Target: the SUI1 domain of translation machinery-associated protein 22 from Schizosaccharomyces pombe.

Target sequence: VLIKTIERTKRKRVTTVQGLDAFGIETKKAAKMLANKFATGASVTKTADKKDEIVVQGDLNYDIFDFILEKF

Starting minibinder: SSEGENERTLEALTRMSRRVLRSRLSGEDKRNILLAAFVGHVRASPSAKHRARFRALVMKFNAKIRAQDEAEAANQ

This is the structural model for those sequences.
């Protein structure tokens, strides 16, 4: 599982999450879970190497790390 | 015994985490290393008790990484 914070613009950040399928959860379901938990937008995209990643709106790197430890 | 194996696993996590804390890696990279260790532990299907101990130790080191990040931001 890999969590990165990316600055889209000077003041707008998103947090990407890869690899939650390691816990046996569908990526689409994981995206819904994150969107509900943090009351924000979350979508599934493909990386250049055709791996799934979840893009969550906001600077949530620490928050998503803690959520994963709590949930699994 | 399984209790001895758990203690060796916790000791290994402790050693790895201390090396990570001392490294020049970014806080994001440090957290992702700890997270990978947690994922590997969960996938090994440990008992709930062993997983709880492992999780607690990961959370402890994550808090130290967060403190390092905050100290660096305050100085930079």
């Amino acid at each position: 599982v890999l969590i990165k914070t990316i600055e889209r613009t000077k003041r707008k950040r998103v947090t990407t999450v890869q690899g939650l399928d390691a816990f046996g959860i569908e990526t689409k379901k994981a995206a819904k879970m994150l969107a509900n938990k943090f009351a924000t937008g979350a979508s599934v995209t493909k990386t250049a190497d055709k791996k799934d990643e979840i893009v969550v709106q906001g600077d949530l790197n620490y928050d998503i790390f803690d959520f994963i430890l709590e949930k699994f | 015994s399984s209790e001895g194996e758990n203690e060796r696993t916790l000791e290994a996590l402790t050693r790895m985490s201390r090396r990570v804390l001392r490294s020049r890696l970014s806080g994001e990279d440090k957290r992702n290393i700890l997270l990978a260790a947690f994922v590997g532990h969960v996938r090994a299907s440990p008992s709930a008790k062993h997983r709880a101990r492992f999780r607690a130790l990961v959370m402890k080191f994550n808090a130290k990484i967060r403190a390092q990040d905050e100290a660096e931001a305050a100085n930079q």

All structures and binding effects here are computed predictions, so experiments might show something different.

## Mutant 1

Problem: The starting binder is the first reference, and its R66 rests against target Y62. Classify R to S at position 66 as affinity-enhancing, affinity-reducing or neutral in the model.

Solution: Predicted neutral, so the reference stays. S66 still touches target Y62 and adds a hydrogen bond to it, perhaps offsetting one lost between binder N62 and target D66.

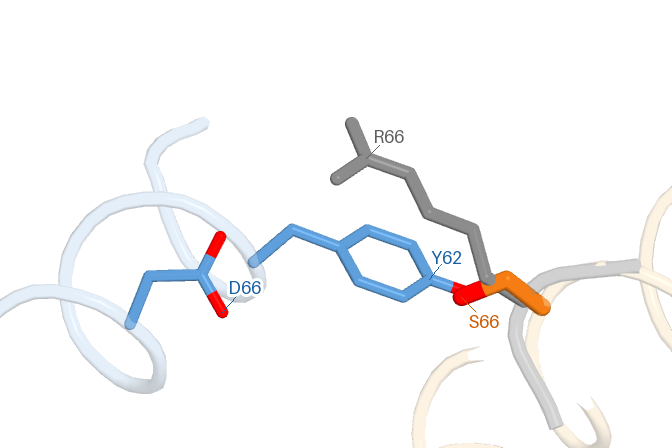
R to S at position 66, with the old side chain gray, the new one orange, and target Y62 and D66 blue. In every panel, a dashed line is a polar contact in that particular model; the text follows the consensus of the predictions, so the two can differ.

## Mutant 2

Problem: Binder F38 contacts target L69 and F72. Is predicted binding preserved, improved or reduced following F to M at position 38?

Solution: Greatly reduced in the model, so F38 stays. M38 reaches only target F72, and neighboring contacts shift. A flexible chain probably fills this hydrophobic patch less well than a broad ring.

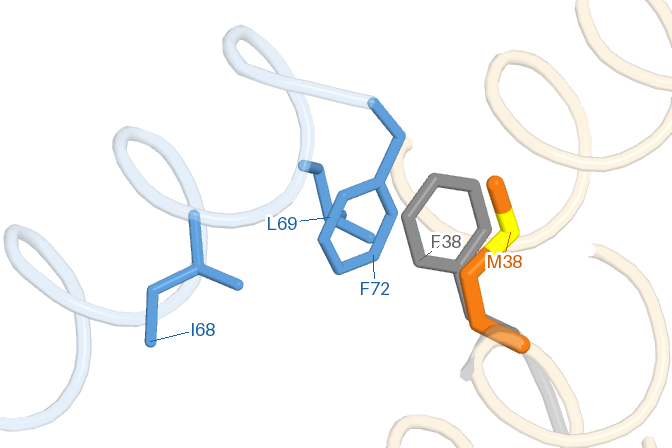
F to M at position 38, with target I68, L69 and F72.

## Mutant 3

Problem: Binder A36 has no steady contact, V39 touches target V1 and F23, and binder D69 hydrogen-bonds to target Y62. Is combining A to T at position 36, V to L at position 39 and D to A at position 69 harmful or helpful?

Solution: Helpful, the prediction suggests, and this becomes the reference. T36 hydrogen-bonds to the target's V1 backbone and touches its F23. L39 spans target F23, I68 and F72, while A69 loses contact. Fuller hydrophobic packing and the new bond may both contribute.

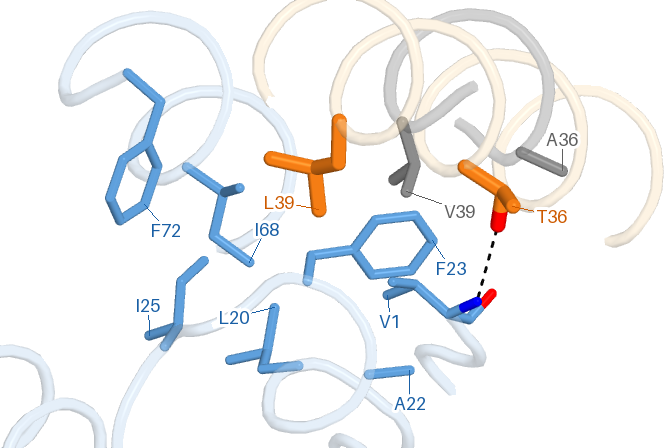
V to L at position 39 and A to T at position 36, with target V1, F23, I68 and F72.

## Mutant 4

Problem: Binder R31 hydrogen-bonds to target N61 and Y62 and touches its F65, while binder F38 lies by target L69. Should R to L at position 31 with F to D at position 38 be considered a predicted gain of binding?

Solution: No, predicted binding falls sharply, and the reference stays. The binder cannot be placed reliably, so its new contacts are unknown. Putting aspartate's charge against a hydrophobic patch is a plausible cause, though both mutations may matter.

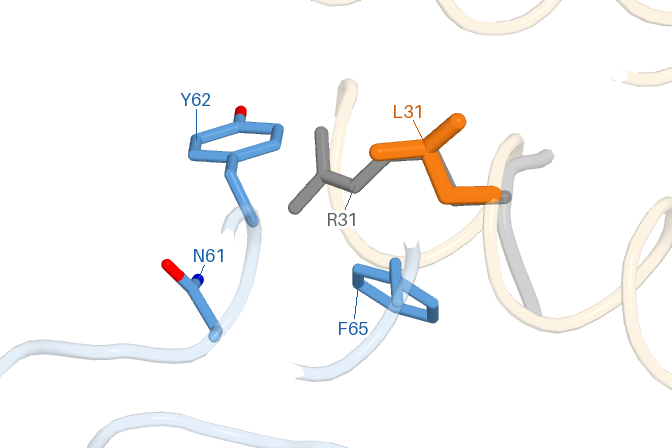
R to L at position 31, with target N61, Y62 and F65.

## Mutant 5

Problem: Binder G27 has no steady contact, and V58 meets target F65 and L69. Say whether G to F at position 27 with V to G at position 58 raises predicted binding.

Solution: It does in the model, and this becomes the reference. F27 only grazes target Y62, and G58 hardly reaches its old partners. Binder L34 now meets target F65, but hydrogen bonds to target N61 disappear. These contacts do not clearly explain the gain.

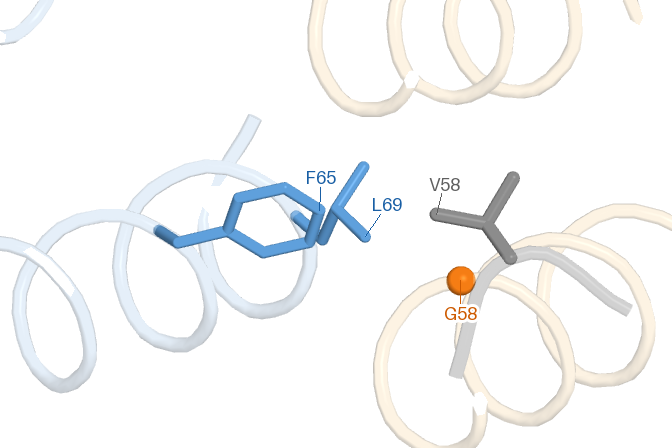
V to G at position 58, with target F65 and L69.

## Mutant 6

Problem: Binder L34 touches target F65, and binder L35 nestles among target V1, I3, F65, I68 and L69. Classify the predicted effect of L to I at position 34 with L to H at position 35.

Solution: Predicted neutral, so the reference stays. I34 loses contact, and the more polar H35 keeps only target F65. Binder L39 gains target I25, but the contacts leave this tolerance largely unexplained.

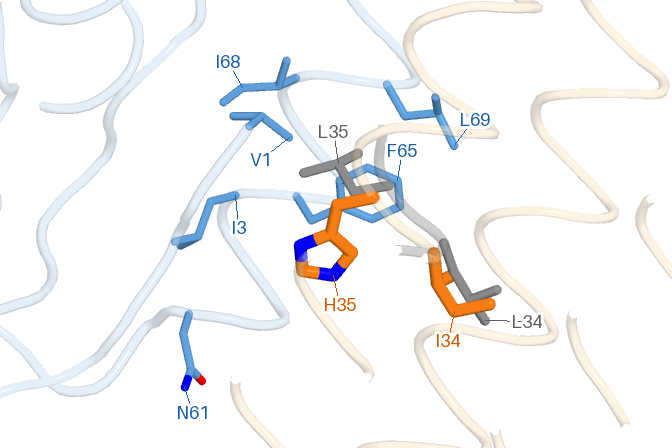
L to H at position 35 and L to I at position 34, with target V1, I3, F65, I68 and L69.

## Mutant 7

Problem: Binder I65 leans on target Y62. Is modelled binding preserved, improved or reduced following I to V at position 65?

Solution: Preserved in the model, and the reference stays. Valine is one carbon smaller but still reaches target Y62, which seems sufficient.

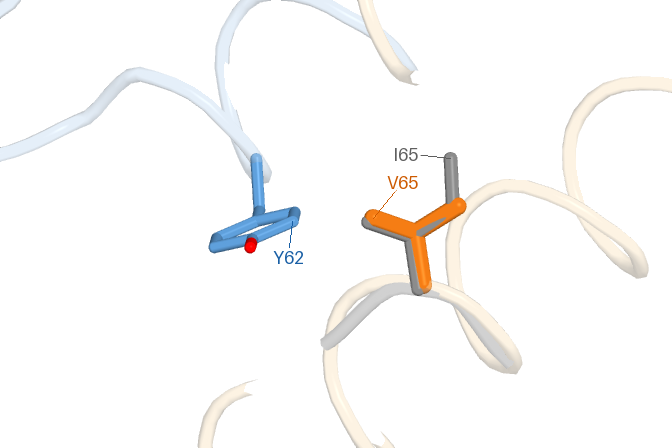
I to V at position 65, with target Y62.

## Mutant 8

Problem: Binder F27 grazes target Y62. Binder R55 hydrogen-bonds to the target's L69 backbone, and binder N62 to the target's D66 and Y62 backbone. Is combining F to I at position 27, R to Y at position 55 and N to Y at position 62 harmful or helpful?

Solution: Very harmful, the prediction suggests, so none is kept. No reliable bound arrangement emerges. Bulky tyrosines may disrupt the hydrogen bonds, but no single mutation can be blamed.

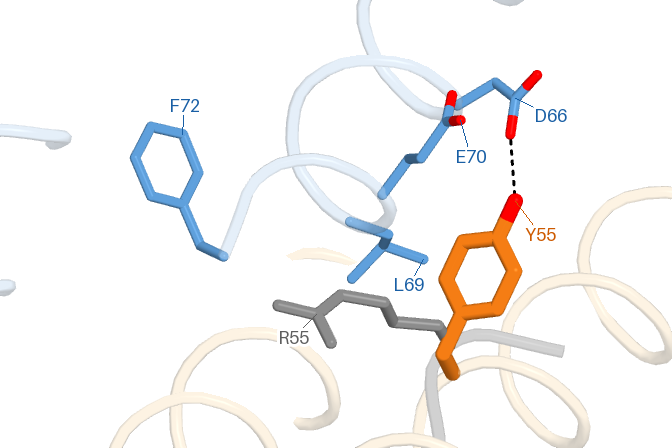
R to Y at position 55, with target D66, L69, E70 and F72.

## Mutant 9

Problem: Binder R31 hydrogen-bonds to target Y62, and binder R55 to the target's L69 backbone. Should R to L at position 31 with R to K at position 55 count as a predicted gain of binding?

Solution: No, predicted binding drops, and both arginines stay. L31 keeps the packing against target N61, Y62 and F65, but its side chain cannot hydrogen-bond. K55 bonds to the target's E70 backbone instead. Either change in polar contacts could be responsible.

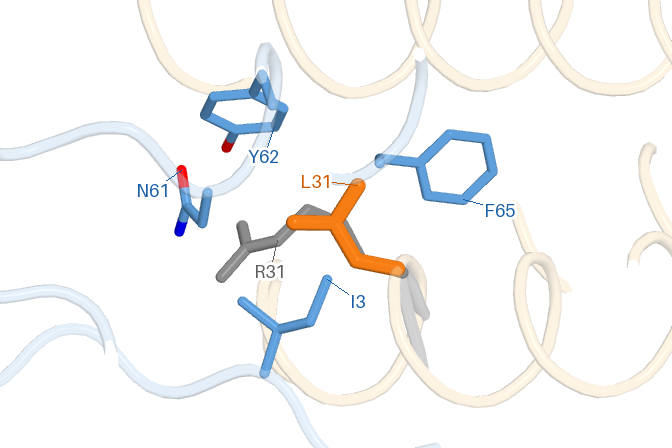
R to L at position 31, with target N61, Y62 and F65.

## Mutant 10

Problem: Binder F54 makes no lasting target contact. Say whether F to L at position 54 raises computed binding.

Solution: It does in the prediction, and this becomes the reference. L54 only brushes target L69, so direct contacts do not explain the gain. The smaller side chain might let the binder's helices settle differently.

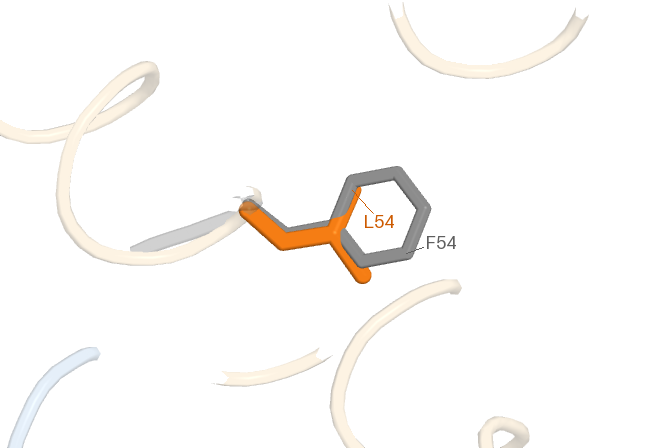
F to L at position 54, with no target residue near enough to draw.

## Mutant 11

Problem: Binder R43 touches target F23 and hydrogen-bonds to the target backbone at F23 and F72. Classify R to W at position 43 as enhancing, reducing or neutral for predicted affinity.

Solution: Strongly affinity-reducing in the model, so R43 stays. W43 lies against target F23 and G24 but keeps only the bond to F72, and binder L35 and L39 lose some packing. The rigid ring probably cannot bridge backbone oxygens as arginine does.

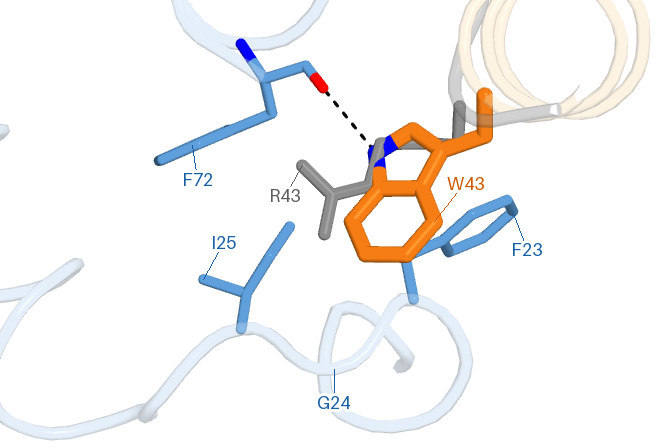
R to W at position 43, with target F23, G24, I25 and F72.

## Mutant 12

Problem: Binder I65 contacts target Y62, which binder A69 scarcely reaches. Is predicted binding preserved, improved or reduced following I to V at position 65 and A to D at position 69?

Solution: Preserved in the model, and the reference stays. Both new residues touch target Y62, and D69 regains its hydrogen bond. That bond may only repay the cost of taking aspartate away from water.

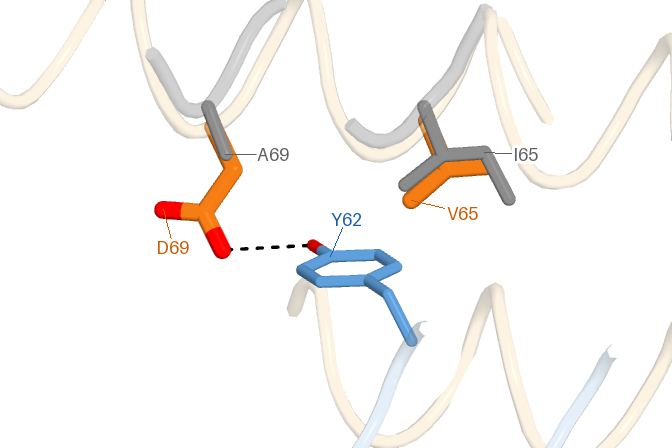
I to V at position 65 and A to D at position 69, with target Y62.

## Mutant 13

Problem: Binder M59 lies along target D66 and E70, and binder I65 against target Y62. Is M to K at position 59 with I to V at position 65 harmful or helpful?

Solution: Neither, the prediction suggests, so the reference stays. K59 touches only target D66, without a salt bridge, and V65 retains target Y62. A positive charge near these acids apparently adds little.

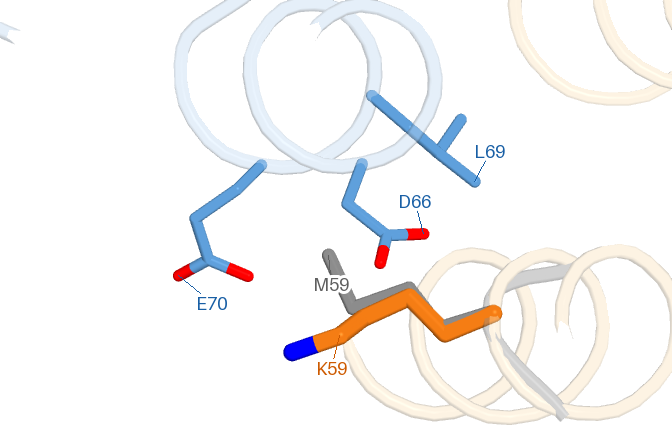
M to K at position 59, with target D66, L69 and E70.

## Mutant 14

Problem: Binder N32 and T36 hydrogen-bond to the target backbone at I3 and V1, respectively, and binder M59 touches target D66 and E70. Is combining N to F at position 32, T to Y at position 36 and M to R at position 59 a predicted gain of binding?

Solution: No, it loses predicted binding, and none is kept. F32 meets target V1 and L2, Y36 meets target F23, and R59 forms a salt bridge with target E70. Losing both backbone bonds, along with nearby hydrophobic packing, probably outweighs these additions.

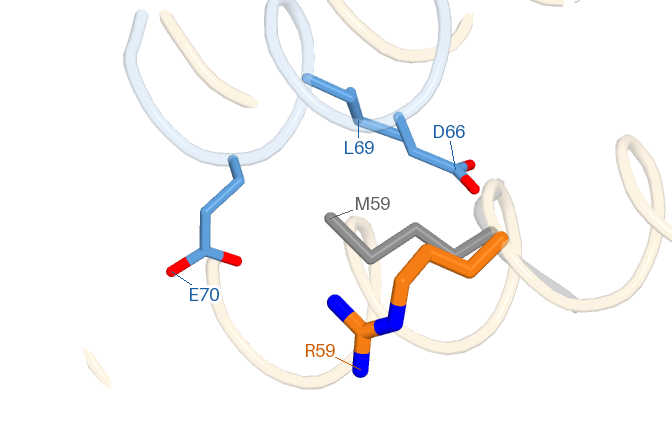
M to R at position 59, with target D66, L69 and E70.

## Mutant 15

Problem: Binder L13 has no steady contact, while binder F27 grazes and I65 touches target Y62. Say whether L to G at position 13, F to T at position 27 and I to V at position 65 together raise predicted binding.

Solution: They don't; predicted binding falls, and the reference stays. T27 and V65 only skim target Y62, and binder R66 loses its salt bridge with target D63. Since V65 is tolerated alone, suspicion falls on T27 or on G13, which makes no steady contact but may loosen the first helix.

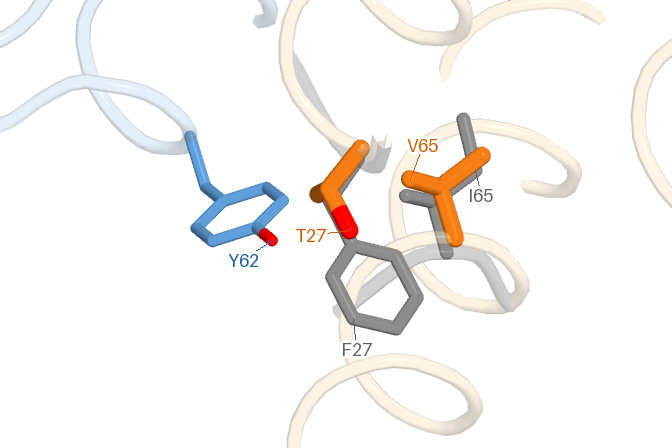
I to V at position 65 and F to T at position 27, with target Y62.

## Mutant 16

Problem: Binder V20 has no steady contact, and M59 touches target D66 and E70. Classify the predicted effect of V to L at position 20 with M to K at position 59.

Solution: Predicted neutral, and the reference stays. Binder L20 remains off the interface, while K59 touches target D66 and forms a salt bridge with target E70. Competition from water may limit that bridge's value.

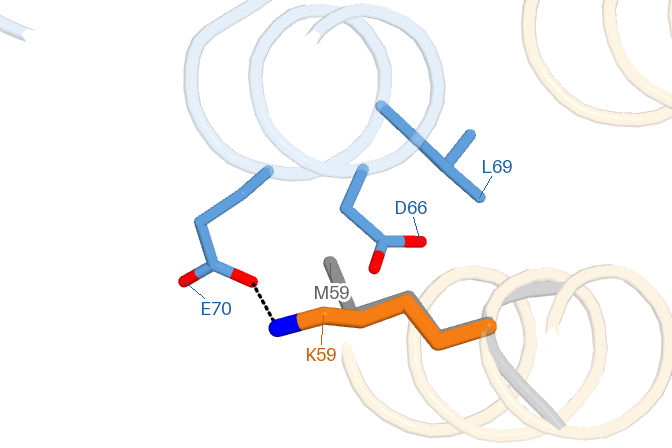
M to K at position 59, with target D66, L69 and E70.

## What the predictions favor

Mutant 10 is the best design, predicted to bind far better than the start and with a confidently modelled interface. It carries F27, T36, L39, L54, G58 and A69.

Final sequence: SSEGENERTLEALTRMSRRVLRSRLSFEDKRNILLTAFLGHVRASPSAKHRARLRALGMKFNAKIRAQAEAEAANQ

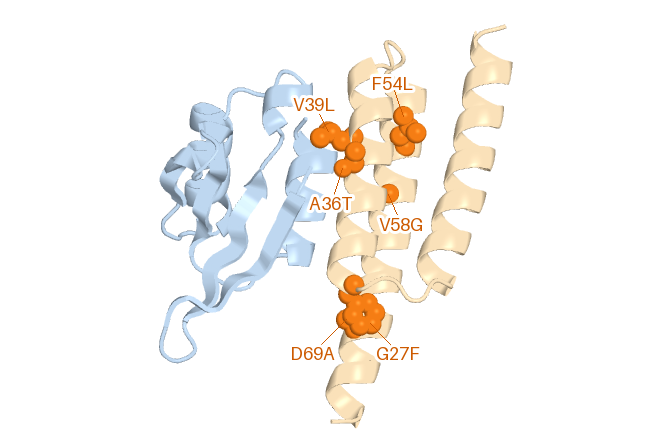
The final complex, with the target pale blue, the binder pale orange and side chains that differ from the start as orange spheres.

The predictions favor a hydrophobic center on the binder's second helix, where L35, an aromatic F38 and L39 cover target F23, F65, I68, L69 and F72. Around it they favor hydrogen bonds, especially to the target backbone. Arginine at binder position 43 is the clearest case, while support for binder R31, N32, T36, R55 and N62 comes only from combined mutations.

Binder positions 59, 65, 66 and 69 are more forgiving, with extra polar contacts bringing no evident predicted gain, and even I34 with H35 is tolerated. The predictions argue against giving up the ring at position 38, replacing the hydrogen-bonding residues with bulky aromatics and, more tentatively, placing glycine in the first helix.